# Mutating a nanobody against a Burkholderiales integrase domain

The target is an integrase DNA-binding domain-containing protein from Burkholderiales.

Target sequence: MYVAVSPAGALSFRYDYRMSGRRETLVIGRYDPDIGAKRGRNPDDLDYGMSLSLTEARLLLARAWRLVEHGESPRATVAANAS

Starting nanobody, numbered sequentially: QVQLVESGGGLVQPGGSLRLSCAASGFTSDEILMAWFRQAPGKEREGVSWLIVALGLTTYVDSVKDRFTISRHNANNTVYLQMNMLKPEDTAIYYCAALDLRNYPGDVNKADYWGQGTQVTVSS

The predicted pose of the binder on its target:
Amino acid sequence: MYVAVSPAGALSFRYDYRMSGRRETLVIGRYDPDIGAKRGRNPDDLDYGMSLSLTEARLLLARAWRLVEHGESPRATVAANAS
Amino acid sequence: QVQLVESGGGLVQPGGSLRLSCAASGFTSDEILMAWFRQAPGKEREGVSWLIVALGLTTYVDSVKDRFTISRHNANNTVYLQMNMLKPEDTAIYYCAALDLRNYPGDVNKADYWGQGTQVTVSS
Repeated sequence: MYVAVSPAGALSFRYDYRMSGRRETLVIGRYDPDIGAKRGRNPDDLDYGMSLSLTEARLLLARAWRLVEHGESPRATVAANAS
Repeated sequence: QVQLVESGGGLVQPGGSLRLSCAASGFTSDEILMAWFRQAPGKEREGVSWLIVALGLTTYVDSVKDRFTISRHNANNTVYLQMNMLKPEDTAIYYCAALDLRNYPGDVNKADYWGQGTQVTVSS
């Protein structure tokens, strides 16, 4: 789990993991202090790739890690939820 | 009042190592981005490494990846930059910087607080 800095100086949260011997990278989201924490959004309404608070980023990183620990791909889970 | 004080700079031979320290004080929250920047003679100041204190998440500019490690000691709010396999092109003034993420302007290079800098010279 790590952050990335864009050329414009923006922060994104990322998770690199192995699934079935392949490396996968999930973009958890972008940091924005104004979007998430002030409204107390339901964690079930959060999608990967959204603007997130630090609290929301922590929740999504933990969720993704738990899926990988149980042998499930967070990418597949995101696609299923979006449907 | 926030203060950042760097130390650990010096002269080292190519291939050598140095450990920079940044003593941080006056912060009221762990929602802070701590960073190291450097400025070589005749060049723009550039970001080197970043650490989000609250999450313990880090990143690096590509030119120092696998050679430099940013870390934090929980007990005393000191941030370190371990610099290994140093090259002449790493010669610069190194600055500790901090940004209050609650007031994040969308650009990590617009840090709120800066140290005075510490010289690192890599030469034979």

Every structure and outcome here is a computational prediction, and none comes from an assay.

## Trial 1: Leu57 to Tyr

Q: The binder's Leu57, in CDR2, rests against the target's Met1, Tyr2, Val3 and Phe13. What happens if it becomes Tyr?

A: Predicted affinity decreases sharply, and the variant cannot be placed reliably on the target. A rigid ring tipped with a hydroxyl may fit this hydrophobic patch poorly. The starting design remains the incumbent, the best so far.

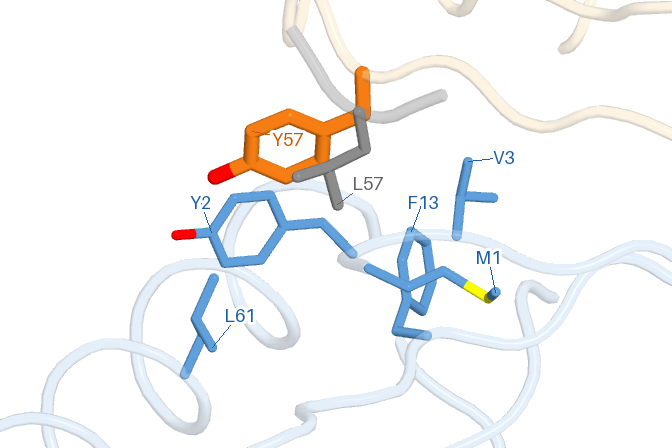
Leu57 to Tyr beside target Met1, Tyr2, Val3 and Phe13, with the old side chain gray, the new one orange and target residues blue. Only one of the repeated predictions is pictured each time, with dashes for its possible hydrogen bonds; the description keeps to bonds found in a majority of the models.

## Trial 2: Ala54 to Val, Thr58 to Asn, Thr59 to Val

Q: In CDR2, Ala54's backbone hydrogen-bonds to target Arg58. Thr58 pairs backbone to backbone with target Val3, which Thr59 also touches and hydrogen-bonds. How do Val54, Asn58 and Val59 fare together?

A: They come out behind in the prediction. Val59 lies against target Val3, Ala4 and Val5, but Val54 and Asn58 only graze the target. The hydrogen bonds from these positions disappear, as does the one from binder Leu101 to target Tyr31. Those losses probably outweigh the added nonpolar contact, though no single mutation can be blamed.

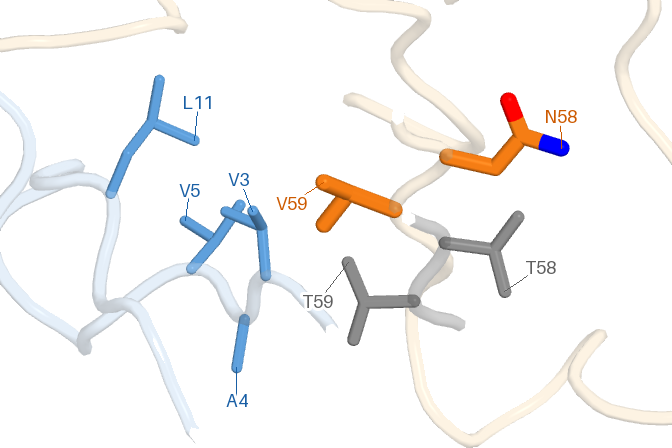
Thr59 to Val and Thr58 to Asn, near target Val3, Ala4, Val5 and Leu11.

## Trial 3: Leu101 to Arg

Q: Leu101, in the binder's CDR3, leans on target Tyr31 and hydrogen-bonds to it through its own backbone. Can Arg take over?

A: The variant is predicted to bind far more weakly, with no dependable binding mode. Arg has the same backbone groups, so the likely problem is a long, charged side chain replacing a compact hydrophobic one.

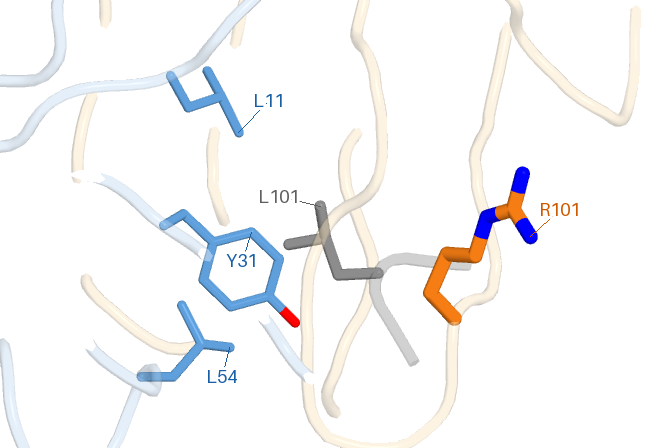
Leu101 to Arg, overlaid on the earlier design's pose, with target Leu11, Tyr31 and Leu54.

## Trial 4: Val108 to Ile

Q: CDR3's Val108 nestles among target Val5, Gly9 and Leu11, and shares a backbone hydrogen bond with Gly9. What does Ile do here?

A: The predicted effect is strongly negative, and the binder's position becomes uncertain. Ile adds just one carbon, which suggests that Val already fills the space available.

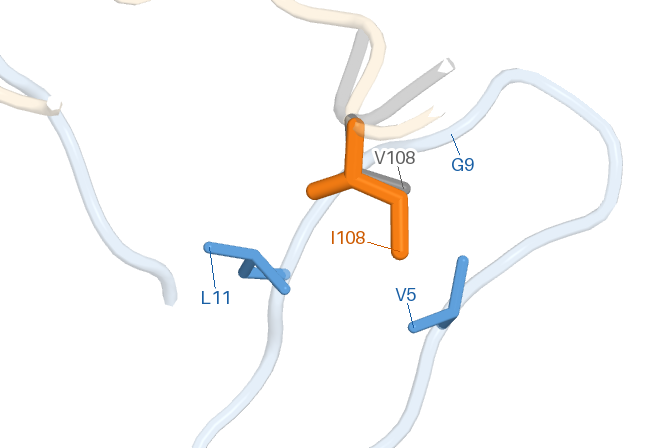
Val108 to Ile among target Val5, Gly9 and Leu11.

## Trial 5: Trp50 to Asn

Q: Trp50, in CDR2, covers Val5 on a target strand. How does Asn compare?

A: Predicted binding is reduced. Asn hardly reaches Val5. Nearby, binder Tyr104 loses its hydrogen bond to target Leu11, and binder Val108 stops pressing on target Gly9. The large ring may both shield Val5 and support CDR3, which a small amide would struggle to do.

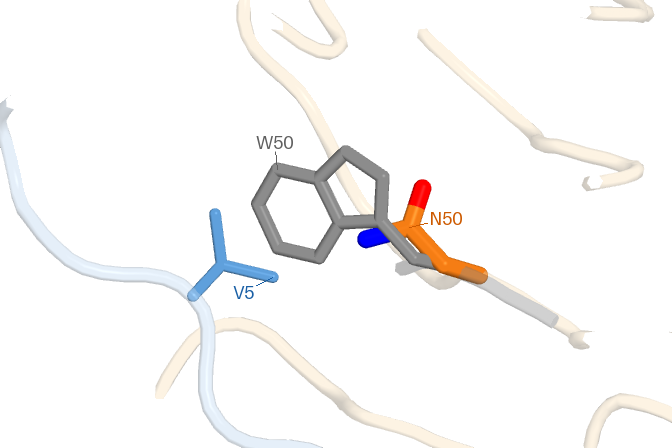
Trp50 to Asn next to target Val5.

## Trial 6: Arg102 to Met, Tyr104 to Met, Asp107 to Arg

Q: In CDR3, Tyr104 contacts target Leu11, Tyr31 and Pro33 and hydrogen-bonds to the backbones of Gly9 and Leu11. Arg102 brushes target Tyr31 and Pro33, while Asp107 skims Ala8 and Gly9. What follows from Met102, Met104 and Arg107?

A: The trio falls far behind in the prediction, leaving no trustworthy complex. Losing Tyr104's ring and hydroxyl is a plausible cause, but the charge changes on either side could matter too.

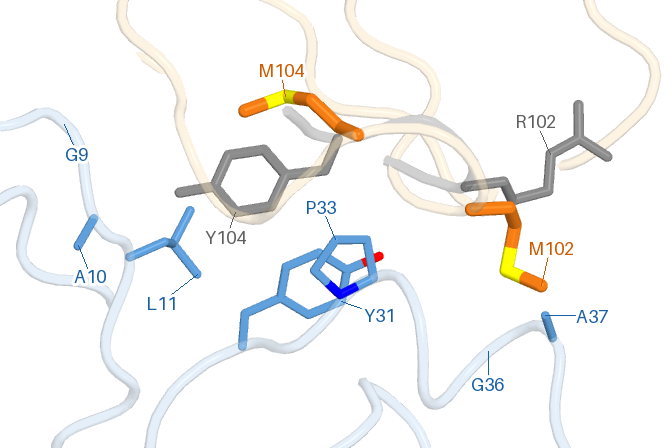
Tyr104 to Met and Arg102 to Met, with target Gly9, Leu11, Tyr31 and Pro33.

## Trial 7: Ala54 to Glu, Leu57 to Tyr, Thr59 to Leu

Q: Binder Ala54 hydrogen-bonds to target Arg58, Leu57 sits on the patch around target Phe13, and Thr59 hydrogen-bonds to target Val3. How does the combination of Glu54, Tyr57 and Leu59 perform?

A: Predicted affinity drops steeply, and no clear binding mode emerges. Tyr57 does the same alone, so we learn only that the other mutations do not rescue it, even though Glu could in principle pair with target Arg58.

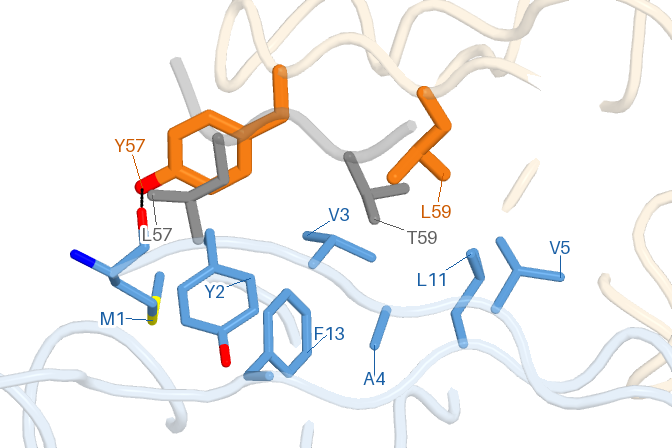
Leu57 to Tyr and Thr59 to Leu, near target Met1 through Val5, Leu11 and Phe13.

## Trial 8: Leu55 to Trp

Q: CDR2's Leu55 lies against the target's Phe13, on a strand, and Arg58, on a helix. What if it becomes Trp?

A: Predicted binding is greatly reduced, and the model cannot settle on a placement. Trp can stack with both Phe and Arg, but it may be too bulky for this spot.

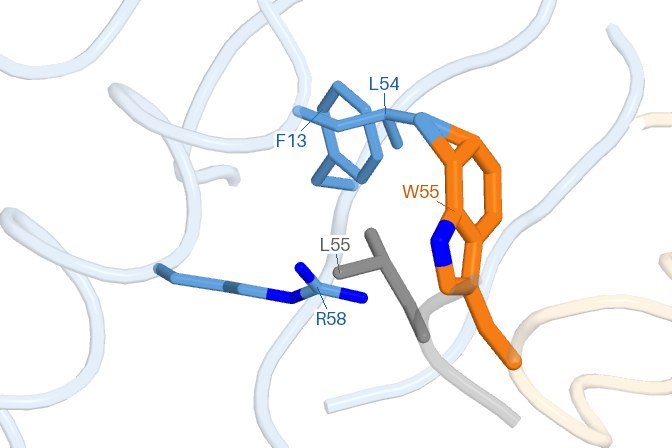
Leu55 to Trp beside target Phe13, Leu54 and Arg58.

## Trial 9: Leu57 to Thr

Q: Is Thr a match for the binder's Leu57 against target Met1, Tyr2, Val3 and Phe13?

A: The predicted effect is heavily negative, again without a reliable complex. Thr is shorter and more polar than Leu. With the larger Tyr also disfavored, the patch seems to require a particular nonpolar shape. The starting design is still the incumbent.

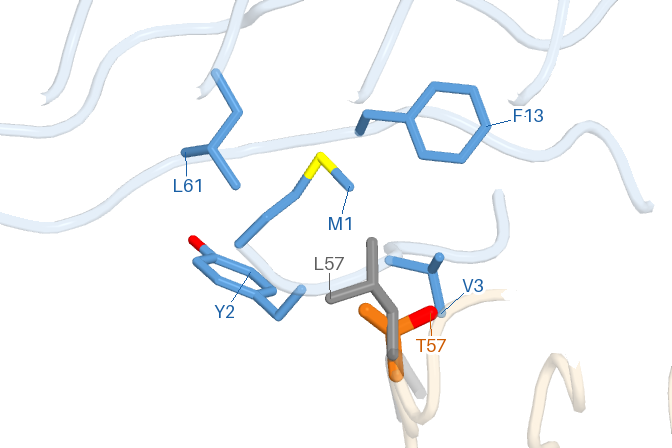
Leu57 to Thr with target Met1, Tyr2, Val3 and Phe13.

## Trial 10: Leu99 to Ile

Q: Leu99, in CDR3, has no consistent contact with the target. Does changing it to Ile matter?

A: The variant is predicted to bind more tightly and becomes the incumbent. The contacts do not explain why. Ile99 also stays clear of the target, while binder Trp50 loses its contact with target Val5, and binder Tyr104 and Val108 lose hydrogen bonds to target Leu11 and Gly9, respectively. An effect on CDR3's shape is possible.

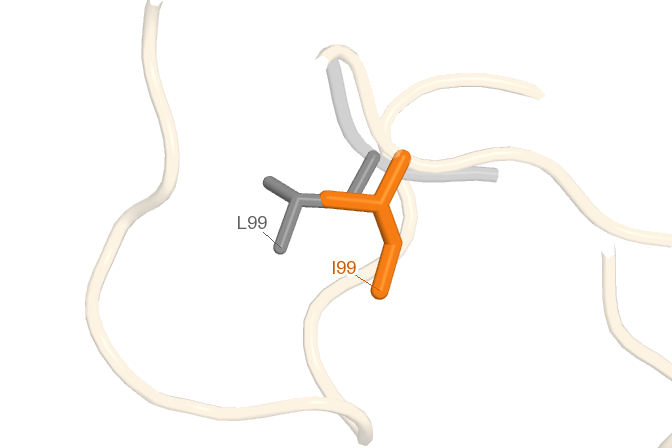
Leu99 to Ile, with no target residue close enough to draw.

## Trial 11: Leu57 to Val

Q: In the Ile99 incumbent, binder Leu57 touches target Met1, Tyr2 and Val3. What about Val at this position?

A: Val comes out far behind in the prediction. Yet it touches the same residues, and the binder regains the Trp50 contact with target Val5 and the Val108 hydrogen bond to target Gly9. Contacts alone cannot account for this. Taken with Tyr and Thr, it suggests that Leu's length and branching matter as well as its hydrophobicity.

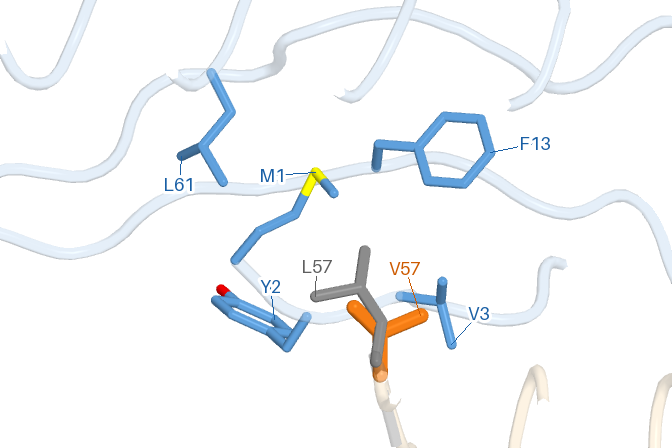
Leu57 to Val beside target Met1, Tyr2, Val3 and Phe13.

## Trial 12: Gly106 to Leu, Asp107 to Asn, Asn109 to Tyr

Q: In CDR3, Gly106 grazes target Ala8, Gly9 and Ala10, Asp107 brushes Gly9, and Asn109 makes no lasting contact. What do Leu106, Asn107 and Tyr109 bring?

A: Predicted affinity increases, and all three join Ile99 in the incumbent. Leu106 settles against target Leu11 and Tyr31. Tyr109 lies over target Pro7 and Gly9 and hydrogen-bonds to the backbone of Ser6, while Asn107 remains peripheral. Binder Tyr104 trades target Gly9 and Leu11 for Asp34. Binder Trp50 and Val108 recover their contact and hydrogen bond, though Ile52 slips off target Val3.

Covering more nonpolar surface probably helps, but the credit belongs to the group.

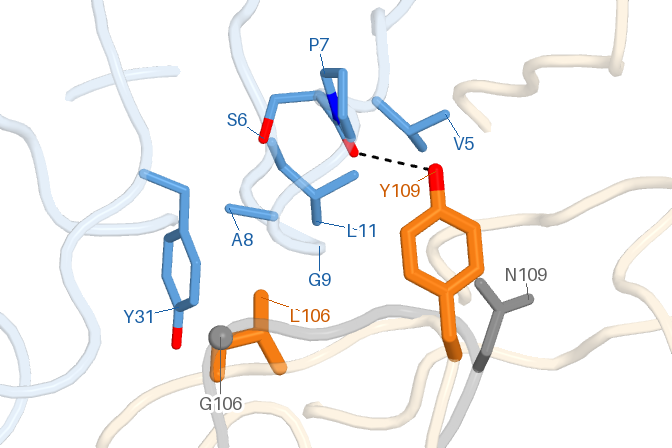
Gly106 to Leu and Asn109 to Tyr, with target Val5 through Gly9, Leu11 and Tyr31.

## Trial 13: Thr59 to Ser

Q: Binder Thr59 touches target Val3 and hydrogen-bonds to its backbone. What happens when Ser replaces it?

A: Predicted binding is improved, and Ser59 enters the incumbent. It keeps both interactions, so the contacts offer no direct explanation. Perhaps the hydroxyl does the useful work and sits more easily without Thr's methyl group. That would fit the setbacks with Val and Leu here, although both came with other mutations.

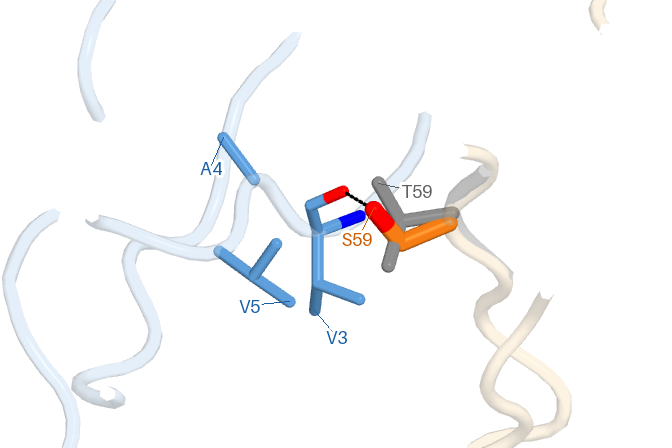
Thr59 to Ser alongside target Val3, Ala4 and Val5.

## Trial 14: Ala54 to Ser

Q: Binder Ala54 reaches target Arg58 through a backbone hydrogen bond. Does Ser change anything?

A: Predicted binding is essentially unchanged, so the incumbent keeps Ala. Ser makes the same backbone bond, and its hydroxyl apparently adds little.

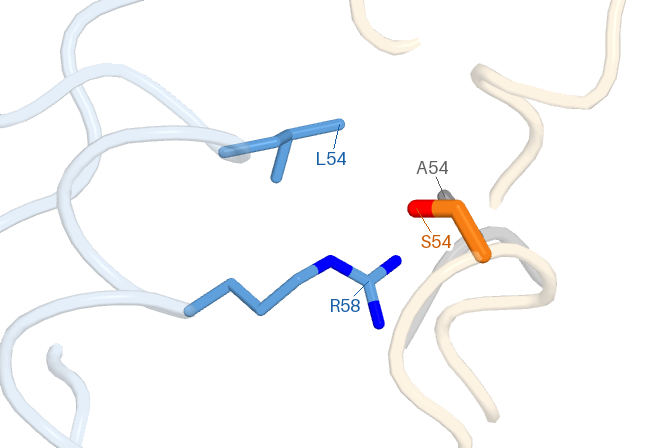
Ala54 to Ser near target Leu54 and Arg58.

## Trial 15: Leu101 to Val, Asn107 to Gln, Val108 to Thr

Q: Binder Leu101 now touches target Leu54 as well as Tyr31. Asn107 skims target Ala8 and Gly9, and Val108 sits among target Val5, Gly9 and Leu11. How do Val101, Gln107 and Thr108 fare?

A: This variant is predicted to bind much more weakly, and its placement is unreliable. Val101 shortens a hydrophobic side chain and Thr108 brings a hydroxyl into nonpolar surroundings. Either could hurt, and this trial cannot separate them from Gln107.

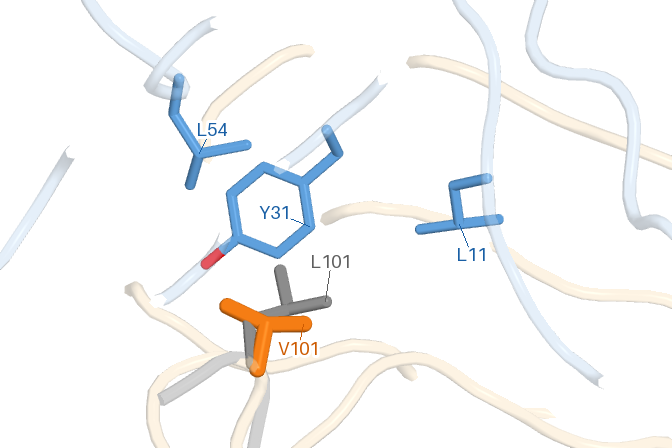
Leu101 to Val, overlaid on the earlier design's pose, with target Leu11, Tyr31 and Leu54.

## Trial 16: Leu101 to Val

Q: What if only binder Leu101, which contacts target Tyr31 and Leu54, changes to Val?

A: Predicted affinity decreases greatly, with no convincing complex, so this mutation alone could account for the previous result. Val may be too short to span Tyr31 and Leu54. Together with Arg's showing, this points to a need for both reach and nonpolar character.

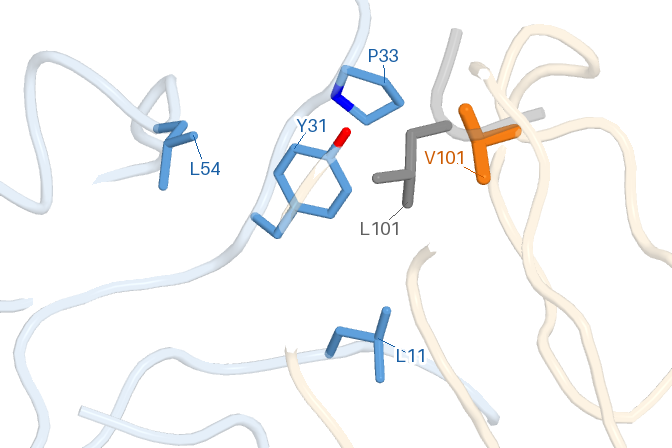
Leu101 to Val with target Leu11, Tyr31, Pro33 and Leu54.

## The resulting design

The best design is the incumbent from trial 13, carrying Thr59 to Ser, Leu99 to Ile, Gly106 to Leu, Asp107 to Asn and Asn109 to Tyr. It is predicted to bind far more tightly than the start, with a confidently modelled interface.

Final sequence: QVQLVESGGGLVQPGGSLRLSCAASGFTSDEILMAWFRQAPGKEREGVSWLIVALGLTSYVDSVKDRFTISRHNANNTVYLQMNMLKPEDTAIYYCAAIDLRNYPLNVYKADYWGQGTQVTVSS

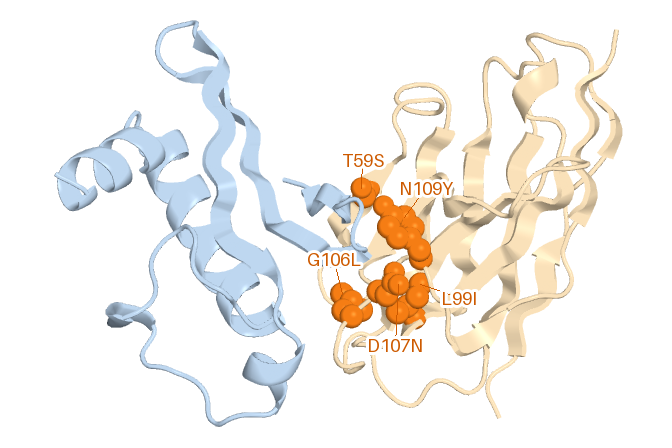
The whole final complex, with the target pale blue, the binder pale orange and side chains that differ from the start as orange spheres.

## What this target wants from a binder

The predictions favor closely fitted hydrophobic side chains, supported by hydrogen bonds involving the target's backbone.

In CDR2, that means Leu55 against target Phe13 and Arg58, Leu57 on the patch formed by target Met1, Tyr2, Val3 and Phe13, and a large Trp50 over target Val5. Binder Thr58 and a small, hydroxyl-bearing Ser59 hold the backbone of target Val3. At binder position 54, Ala and Ser do about equally well.

In CDR3, the predictions favor Leu101 against target Tyr31 and Leu54, and Val108 among target Val5, Gly9 and Leu11. As a group, Leu106, Asn107 and Tyr109 extend coverage of target Leu11, Tyr31 and the stretch from Ser6 to Gly9. Binder Tyr104 stays against target Pro33 and Asp34, and Ile99 is preferred despite making no steady contact.

The predictions argue against added bulk at binder positions 55, 57 and 108, shorter side chains at 57 and 101, charge at 101, and a small polar residue at 50. Even conservative swaps at 57, 101 and 108 carry a large predicted cost, while the gains come from positions with little or no contact and from trimming Thr59 without losing its hydrogen bond.